Stepwise substitution of a nanobody directed against a bacterial EthD family reductase

The target was a bacterial EthD family reductase with the sequence: MIKVTVFYGNEEGKSFNMDYYVNTHMPLVQERLTPFGMRYYNVEQGISDTDPNAPPMYVAVGYLLFNDVDGVHEGFKTHGRELVGDVKNFTDIEPKFLISELVA

The starting nanobody, numbered sequentially along the chain, was: DVQLVESGGGLVQAGGSLGLSCAASGTIFSLSTMGWYRQAPGKQREMVATSYSSGRTKYADSAKGRFTISRDNAKNTVYLQMNSLKPEDTAVYYCNYFNFSSSGKLDDYWGQGTQVTVSS

Predicted complex (target, then binder):
Amino acid sequence: MIKVTVFYGNEEGKSFNMDYYVNTHMPLVQERLTPFGMRYYNVEQGISDTDPNAPPMYVAVGYLLFNDVDGVHEGFKTHGRELVGDVKNFTDIEPKFLISELVA
Amino acid sequence: DVQLVESGGGLVQAGGSLGLSCAASGTIFSLSTMGWYRQAPGKQREMVATSYSSGRTKYADSAKGRFTISRDNAKNTVYLQMNSLKPEDTAVYYCNYFNFSSSGKLDDYWGQGTQVTVSS
């Protein structure tokens, strides 16, 4: 199983529209990428640092789970311009991506 | 900008072999997905072989067992060795570069193509 993790950093002066992300962006991602072996997604809202009085390193984190890495590459090759291009509609934070294998 | 230059196409007899090369410039080649696609007259472009940055490869069913994709990261070059060629392999063969960066940038570049003609 392959995971695509999308990090939105906690940056001063930047905004993140969680309602759009959850209700518009991530459903669109699922619709476009399910044919390429995407199985499900999760969304997390940052709460704090390990110090509960410090702000979180990330305001949001998204997870996409795929059957294999081939589906990730083919899906983003096919639909990535639309899906990454939609980011400007919910945030001015530049996302960071990690592609990883589930080993445990 | 990424530039891709294919070479090695030509005319070959059925049952013969041909090696294609694609030299890439203007990119970090070792982090990219490289591929070979082909398009016959009147048909849609189709994947033939893919080489991932991890070293994994994927082949179309029509290519398995006959074609081998390989890469030389030091030369920024991807190769397609085609053996046991058939007339239905006749097409323009395109080199493809794809990269999905950690910042979400999508780099999807294509070469000009090289003609492969397999005579019966």

All structures were computed, and every binding outcome was inferred from them rather than measured.

Round 1 tested Leu106Tyr in the binder's CDR3, where the leucine lay against target Gly80 and Arg81. The substitution was expected to reduce affinity sharply. No reliable complex was obtained, possibly because the larger, more polar ring fitted poorly against this helical surface.

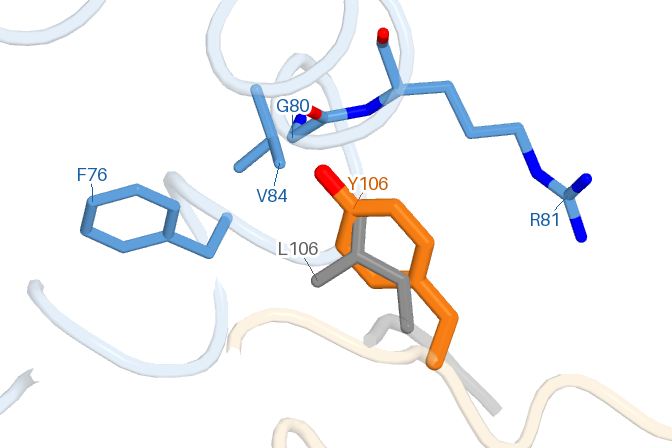
Leu106Tyr is shown with the old side chain in gray, the new one in orange and target Phe76, Gly80, Arg81 and Val84 in blue. Here and below, any dashes link polar atoms that lie close in one sampled model; the text goes by what most predictions agree on, which may be fewer bonds.

Round 2 introduced Arg56Asn in CDR2, replacing an arginine with no stable target contact. This was expected to enhance affinity, and the variant became the baseline. Asn56 hydrogen-bonded to target Asp70, while target Glu74 gained a hydrogen bond from binder Tyr52 and lost its salt bridge to binder Lys58. The short amide probably met the Asp70 carboxylate more readily than the long, flexible arginine.

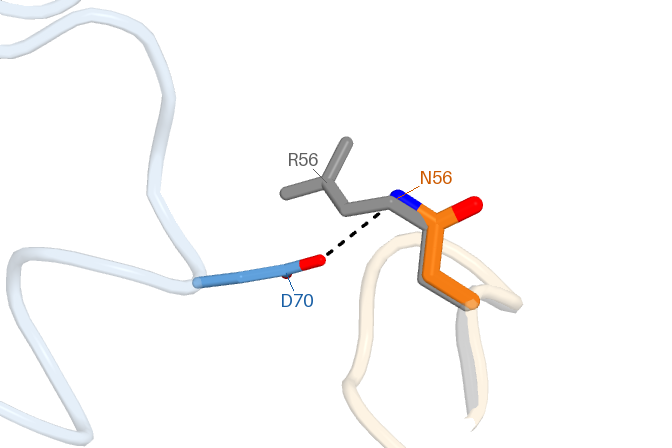
Arg56Asn is shown with target Asp70.

Round 3 combined Tyr52Asn/Ser54Arg/Ser101Asn/Ser102Thr. In CDR2, Tyr52 had rested on target Asp70 and Glu74, and Ser54 had hydrogen-bonded to Asp70. In CDR3, Ser101 had grazed target Phe97, with which Ser102 shared a backbone hydrogen bond. The set was expected to reduce affinity greatly. It gave no dependable binding mode, so the cause remained unresolved.

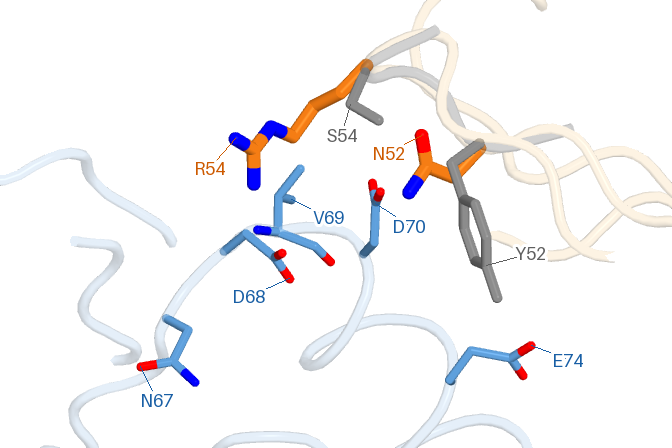
Tyr52Asn and Ser54Arg are shown near target Asp68, Asp70 and Glu74.

Round 4 tested Thr33Val/Ser54Gln/Ser103Asp/Leu106Phe. Thr33 in CDR1 and Ser54 had hydrogen-bonded to target His73 and Asp70, respectively, Ser103 had brushed target Pro95 through Phe97, and Leu106 had covered target Gly80 and Arg81. Together they were expected to reduce affinity. Phe106 additionally reached target Phe76 and Val84, and Asp103 lay near target Glu94, but both hydrogen bonds disappeared. Their loss, or repulsion between the two acids, may have outweighed the added packing.

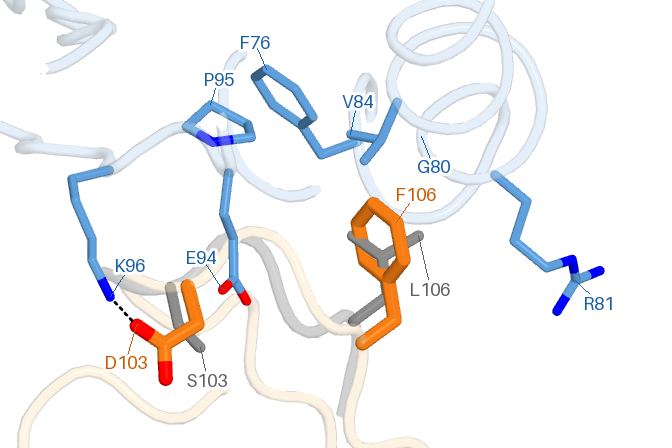
Leu106Phe and Ser103Asp are shown with target Phe76, Arg81, Val84, Glu94 and Lys96.

In round 5, Tyr52Arg removed the ring that lay on target Asp70 and Glu74. This was expected to reduce affinity. Arg52 formed a salt bridge with Asp70 and a hydrogen bond with target His73, but binder Thr33, Ser54 and Asn56 lost their hydrogen bonds to the target. Charge pairing apparently did not repay the disruption of its neighbors.

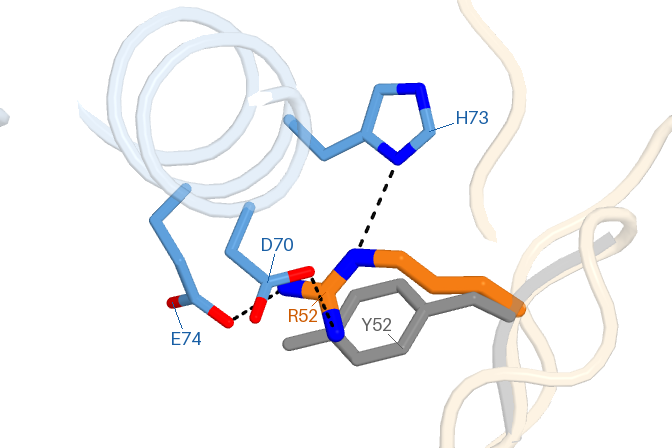
Tyr52Arg is shown with target Asp70, His73 and Glu74.

Round 6 examined Ser32Ala/Tyr52Phe/Ser102Thr/Ser103Ile. Ser32 had lightly touched target His73, Tyr52 had hydrogen-bonded to target Glu74, and both CDR3 serines had adjoined target Phe97. Affinity was expected to remain about the same, and the baseline was kept. Phe52 preserved the ring packing, Thr102 retained the backbone bond, and Ile103 met target Glu94 and Lys96. Binder Lys58 and Asp108 gained salt bridges to target Glu74 and Arg81, respectively. The tyrosine hydroxyl seemed dispensable, although these gains could have masked its loss.

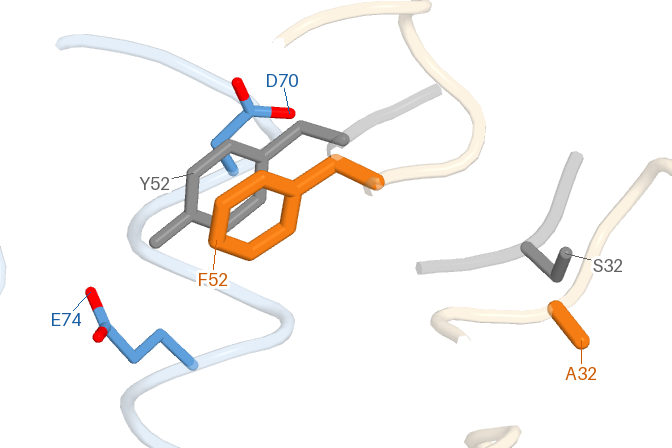
Tyr52Phe and Ser32Ala are shown with target Asp70 and Glu74.

Round 7 introduced Ser32Lys/Tyr52Lys/Ser103Asn/Asp108Glu. This altered two marginally contacting serines, the ring over target Asp70 and Glu74, and the aspartate that formed a salt bridge with target Lys77. The combination was expected to reduce affinity markedly, and the binder could not be placed with confidence. Loss of the ring was one plausible contributor.

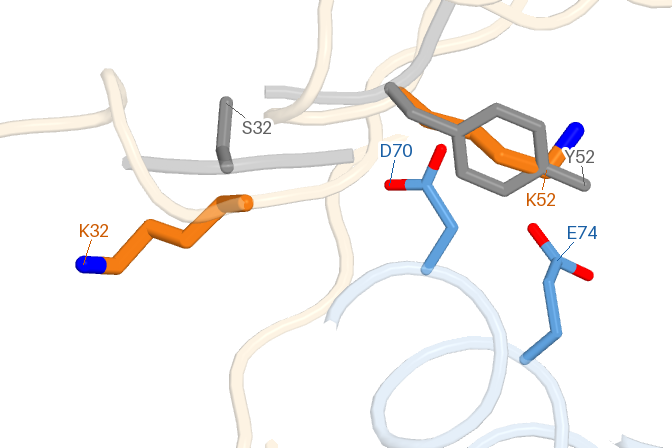
Tyr52Lys and Ser32Lys are shown with target Asp70 and Glu74.

Round 8 tested Tyr52Thr/Phe98Ile/Phe100Trp/Ser102Gln. Besides the CDR2 ring and the backbone-bonded serine, it changed Phe98, which lay against target His73, Phe76 and Lys77, and Phe100, which contacted target Phe76 and Phe97. These substitutions were expected to reduce affinity severely. No credible complex emerged, perhaps because several aromatic contacts were reshaped at once.

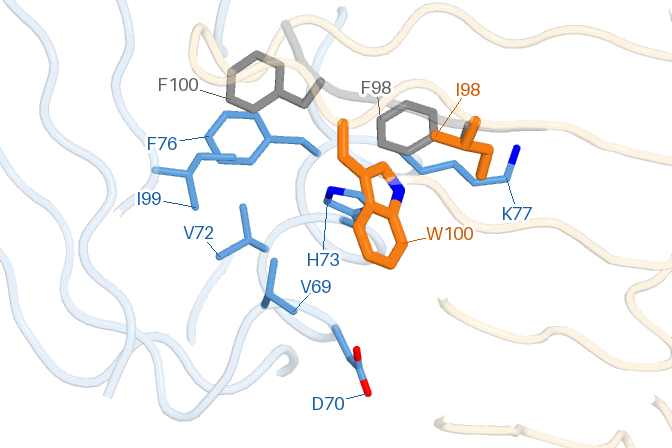
Phe100Trp and Phe98Ile are shown near target His73, Phe76 and Lys77.

In round 9, Phe98Val/Phe100Val/Ser103Ile/Leu106Phe replaced both rings touching target Phe76, the serine beside target Lys96 and the leucine on target Gly80 and Arg81. The set was expected to reduce affinity greatly. The binding mode was uncertain, but the valines may have been too short to cover the hydrophobic surface around Phe76.

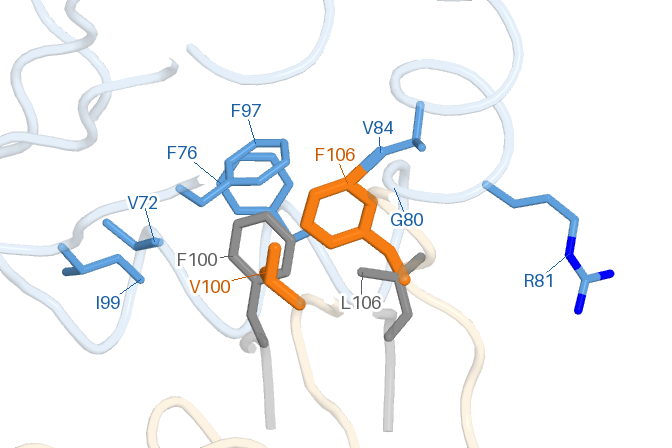
Leu106Phe and Phe100Val are shown with target Phe76, Gly80, Arg81, Val84 and Phe97.

Round 10 made the single substitution Thr33Leu, removing a hydroxyl that hydrogen-bonded to target His73. It was expected to enhance affinity and joined Arg56Asn in the baseline. Leu33 packed against both His73 and target Lys77, while binder Phe98 lost contact with His73. A longer nonpolar side chain spanning adjacent helical turns was apparently worth more than the hydrogen bond. The shorter valine of round 4 had reached only His73.

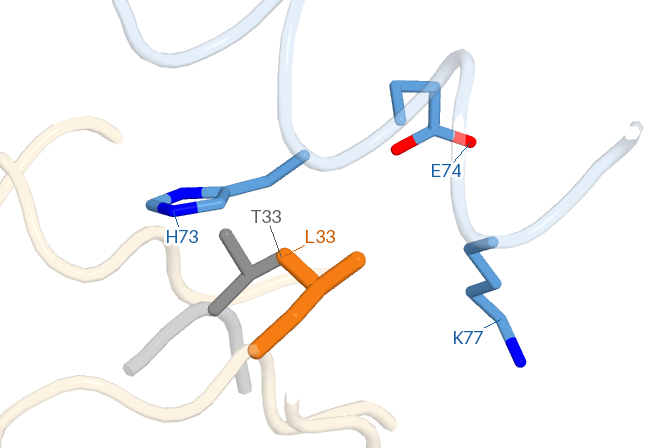
Thr33Leu is shown with target His73, Glu74 and Lys77.

Round 11 combined Asn56Tyr/Asn96His/Phe100Leu/Ser103Met. The asparagines had hydrogen-bonded to target Asp70 and Lys77, respectively, Phe100 had touched target Phe76 and Phe97, and Ser103 had skimmed the target strand. This was expected to reduce affinity substantially. Without a trustworthy structure, lost hydrogen bonding could not be distinguished from poorer packing.

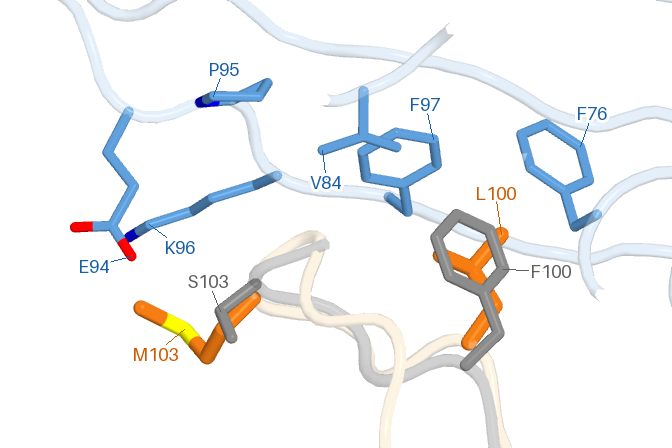
Phe100Leu and Ser103Met are shown with target Phe76, Val84, Lys96 and Phe97.

Round 12 tested Tyr52His at the ring contacting target Asp70 and Glu74. The substitution was expected to reduce affinity. His52 nevertheless packed against and hydrogen-bonded to both acids, and binder Phe98 regained target His73, so the contacts did not explain the result.

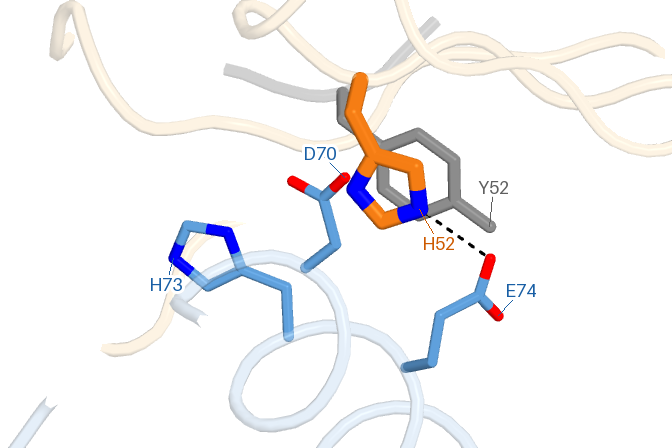
Tyr52His is shown with target Asp70, His73 and Glu74.

In round 13, Tyr52Val exchanged the same ring for a small branched side chain. This was expected to reduce affinity sharply. Val52 still touched target Asp70 but no longer reached Glu74, although binder Tyr37 and Phe98 gained contacts with target Lys77 and His73, respectively. Hydrophobicity alone seemed insufficient without a ring broad enough to span both acids.

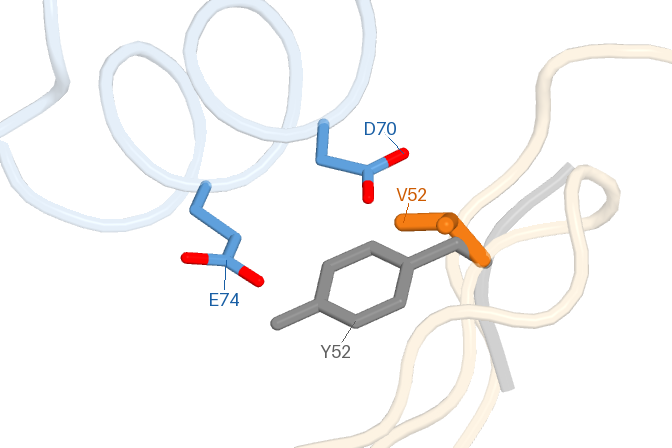
Tyr52Val is shown with target Asp70 and Glu74.

Round 14 introduced Phe100Met where the phenyl ring met target Phe76 and Phe97. It was expected to leave affinity essentially unchanged and was not adopted. Met100 kept both contacts, while binder Tyr37 and Ser103 settled against target Lys77 and Glu94, respectively. A long, flexible nonpolar chain could apparently stand in for the ring.

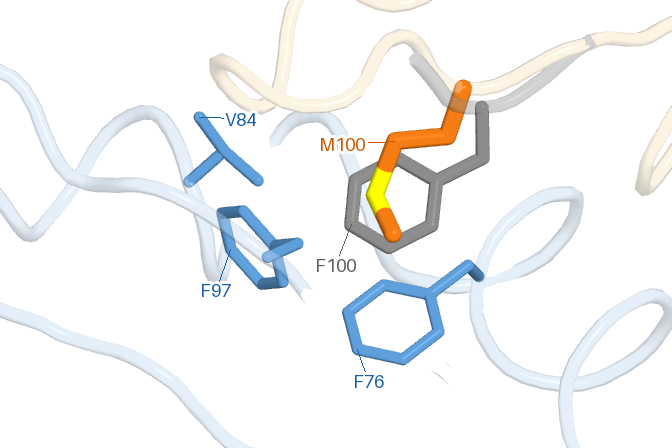
Phe100Met is shown with target Phe76, Val84 and Phe97.

Round 15 tested Phe100Thr at the same contact with target Phe76 and Phe97. This substitution was expected to reduce affinity greatly. Thr100 retained only Phe76, suggesting that a short, polar side chain could not bridge the target's helix and strand as phenylalanine and methionine did.

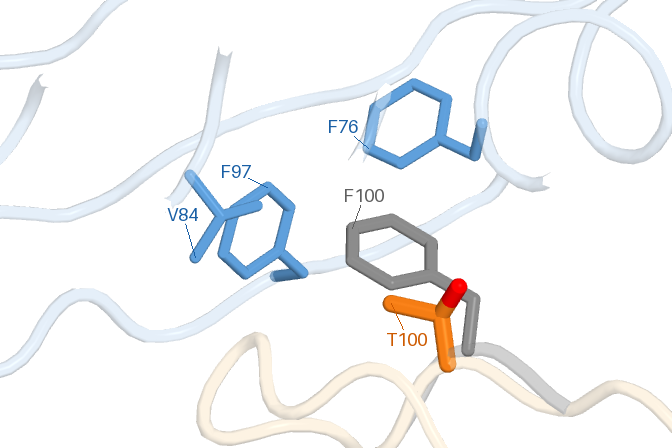
Phe100Thr is shown with target Phe76, Val84 and Phe97.

Round 16 examined Ser53Asn/Phe98Leu/Ser103Gln/Gly104Asp. Phe98 had rested on target Phe76 and Lys77. The others had made only glancing contacts, Ser53 with target His73, Ser103 with the target strand and Gly104 with target Val84 and Phe97. The set was expected to reduce affinity markedly, and no reliable arrangement was found. Losing the ring or placing a charge beside nonpolar residues could have contributed.

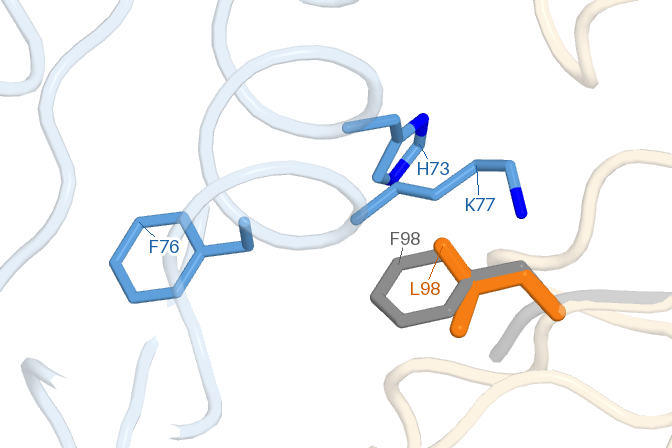
Phe98Leu is shown with target His73, Phe76 and Lys77.

Round 17 combined Leu31Val/Tyr52Phe/Phe100Met/Ser102Arg. Leu31 in CDR1 had no persistent target contact, Tyr52 had engaged target Asp70 and Glu74, Phe100 had touched target Phe76 and Phe97, and Ser102 had bonded to the Phe97 backbone. The combination was expected to enhance affinity and became the baseline. Phe52 and Met100 preserved the packing, Arg102 kept the backbone bond, and Val31 made no stable contact. The hydroxyl bond to Glu74 was lost, but binder Ser103 now lay against target Glu94, and binder Asp108 added a salt bridge to target Arg81. These indirect gains may have helped, though similar ones accompanied no improvement in round 6, and no single substitution could be credited.

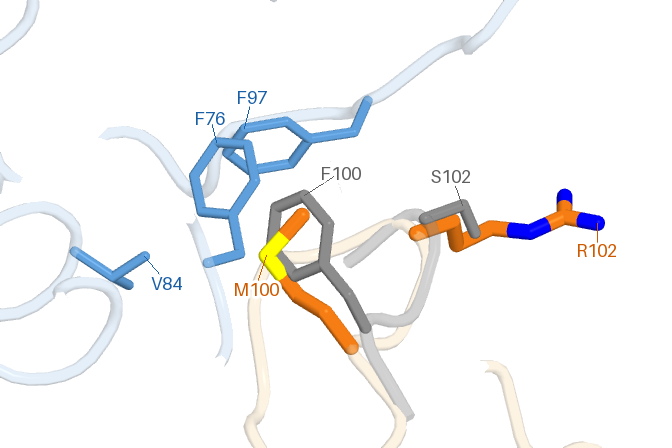
Phe100Met and Ser102Arg are shown with target Phe76, Val84 and Phe97.

In round 18, Gly104Ala added a methyl group where glycine had only grazed target Val84 and Phe97. It was expected to reduce affinity. Ala104 packed against both residues, but binder Leu106 lost contact with target Arg81, suggesting that the extra bulk or reduced backbone freedom shifted the loop.

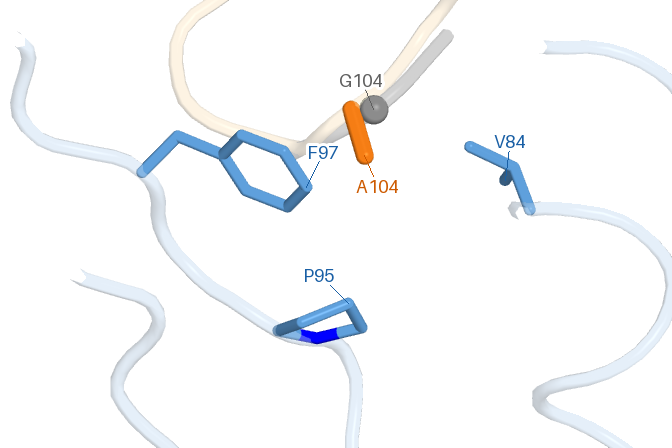
Gly104Ala is shown with target Val84, Pro95 and Phe97.

The best design was that of round 17, carrying Leu31Val/Thr33Leu/Tyr52Phe/Arg56Asn/Phe100Met/Ser102Arg. Its interface was confidently predicted, and together these substitutions were expected to enhance affinity greatly over the starting nanobody. Its sequence was: DVQLVESGGGLVQAGGSLGLSCAASGTIFSVSLMGWYRQAPGKQREMVATSFSSGNTKYADSAKGRFTISRDNAKNTVYLQMNSLKPEDTAVYYCNYFNMSRSGKLDDYWGQGTQVTVSS

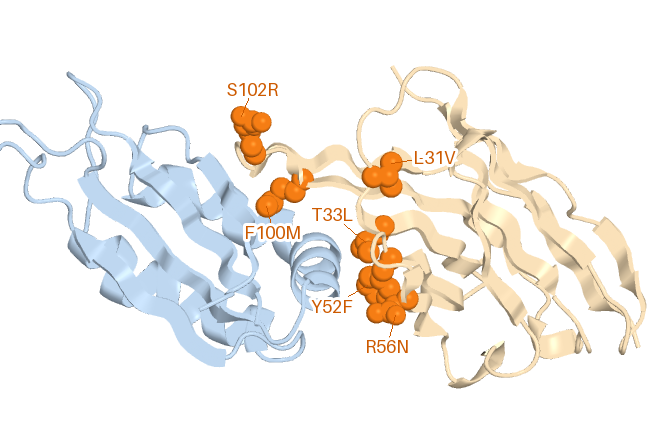
The final complex is shown with the target in pale blue, the binder in pale orange and the side chains that differ from the start as orange spheres.

Overall, the predictions favored a binder that covered the target's helical face with nonpolar side chains and flanked them with polar contacts. On the binder, this meant leucine at 33 against target His73 and Lys77, tyrosine or phenylalanine at 52 across target Asp70 and Glu74, and phenylalanine or methionine at 100 between target Phe76 and Phe97. Binder Phe98 and Leu106 completed the packing, although Phe98 was never varied alone. The favored polar contacts were hydrogen bonds from the short side chains of Ser54 and Asn56 to target Asp70, and salt bridges from Lys58 to target Glu74 and from Asp108 to target Lys77 and Arg81. Position 102 held target Phe97 through its backbone and accepted serine, threonine or arginine. The predictions disfavored smaller or charged residues at 52, a short polar residue at 100, tyrosine at 106 and even alanine in place of Gly104, and they argued against gaining a new contact at the expense of several established ones.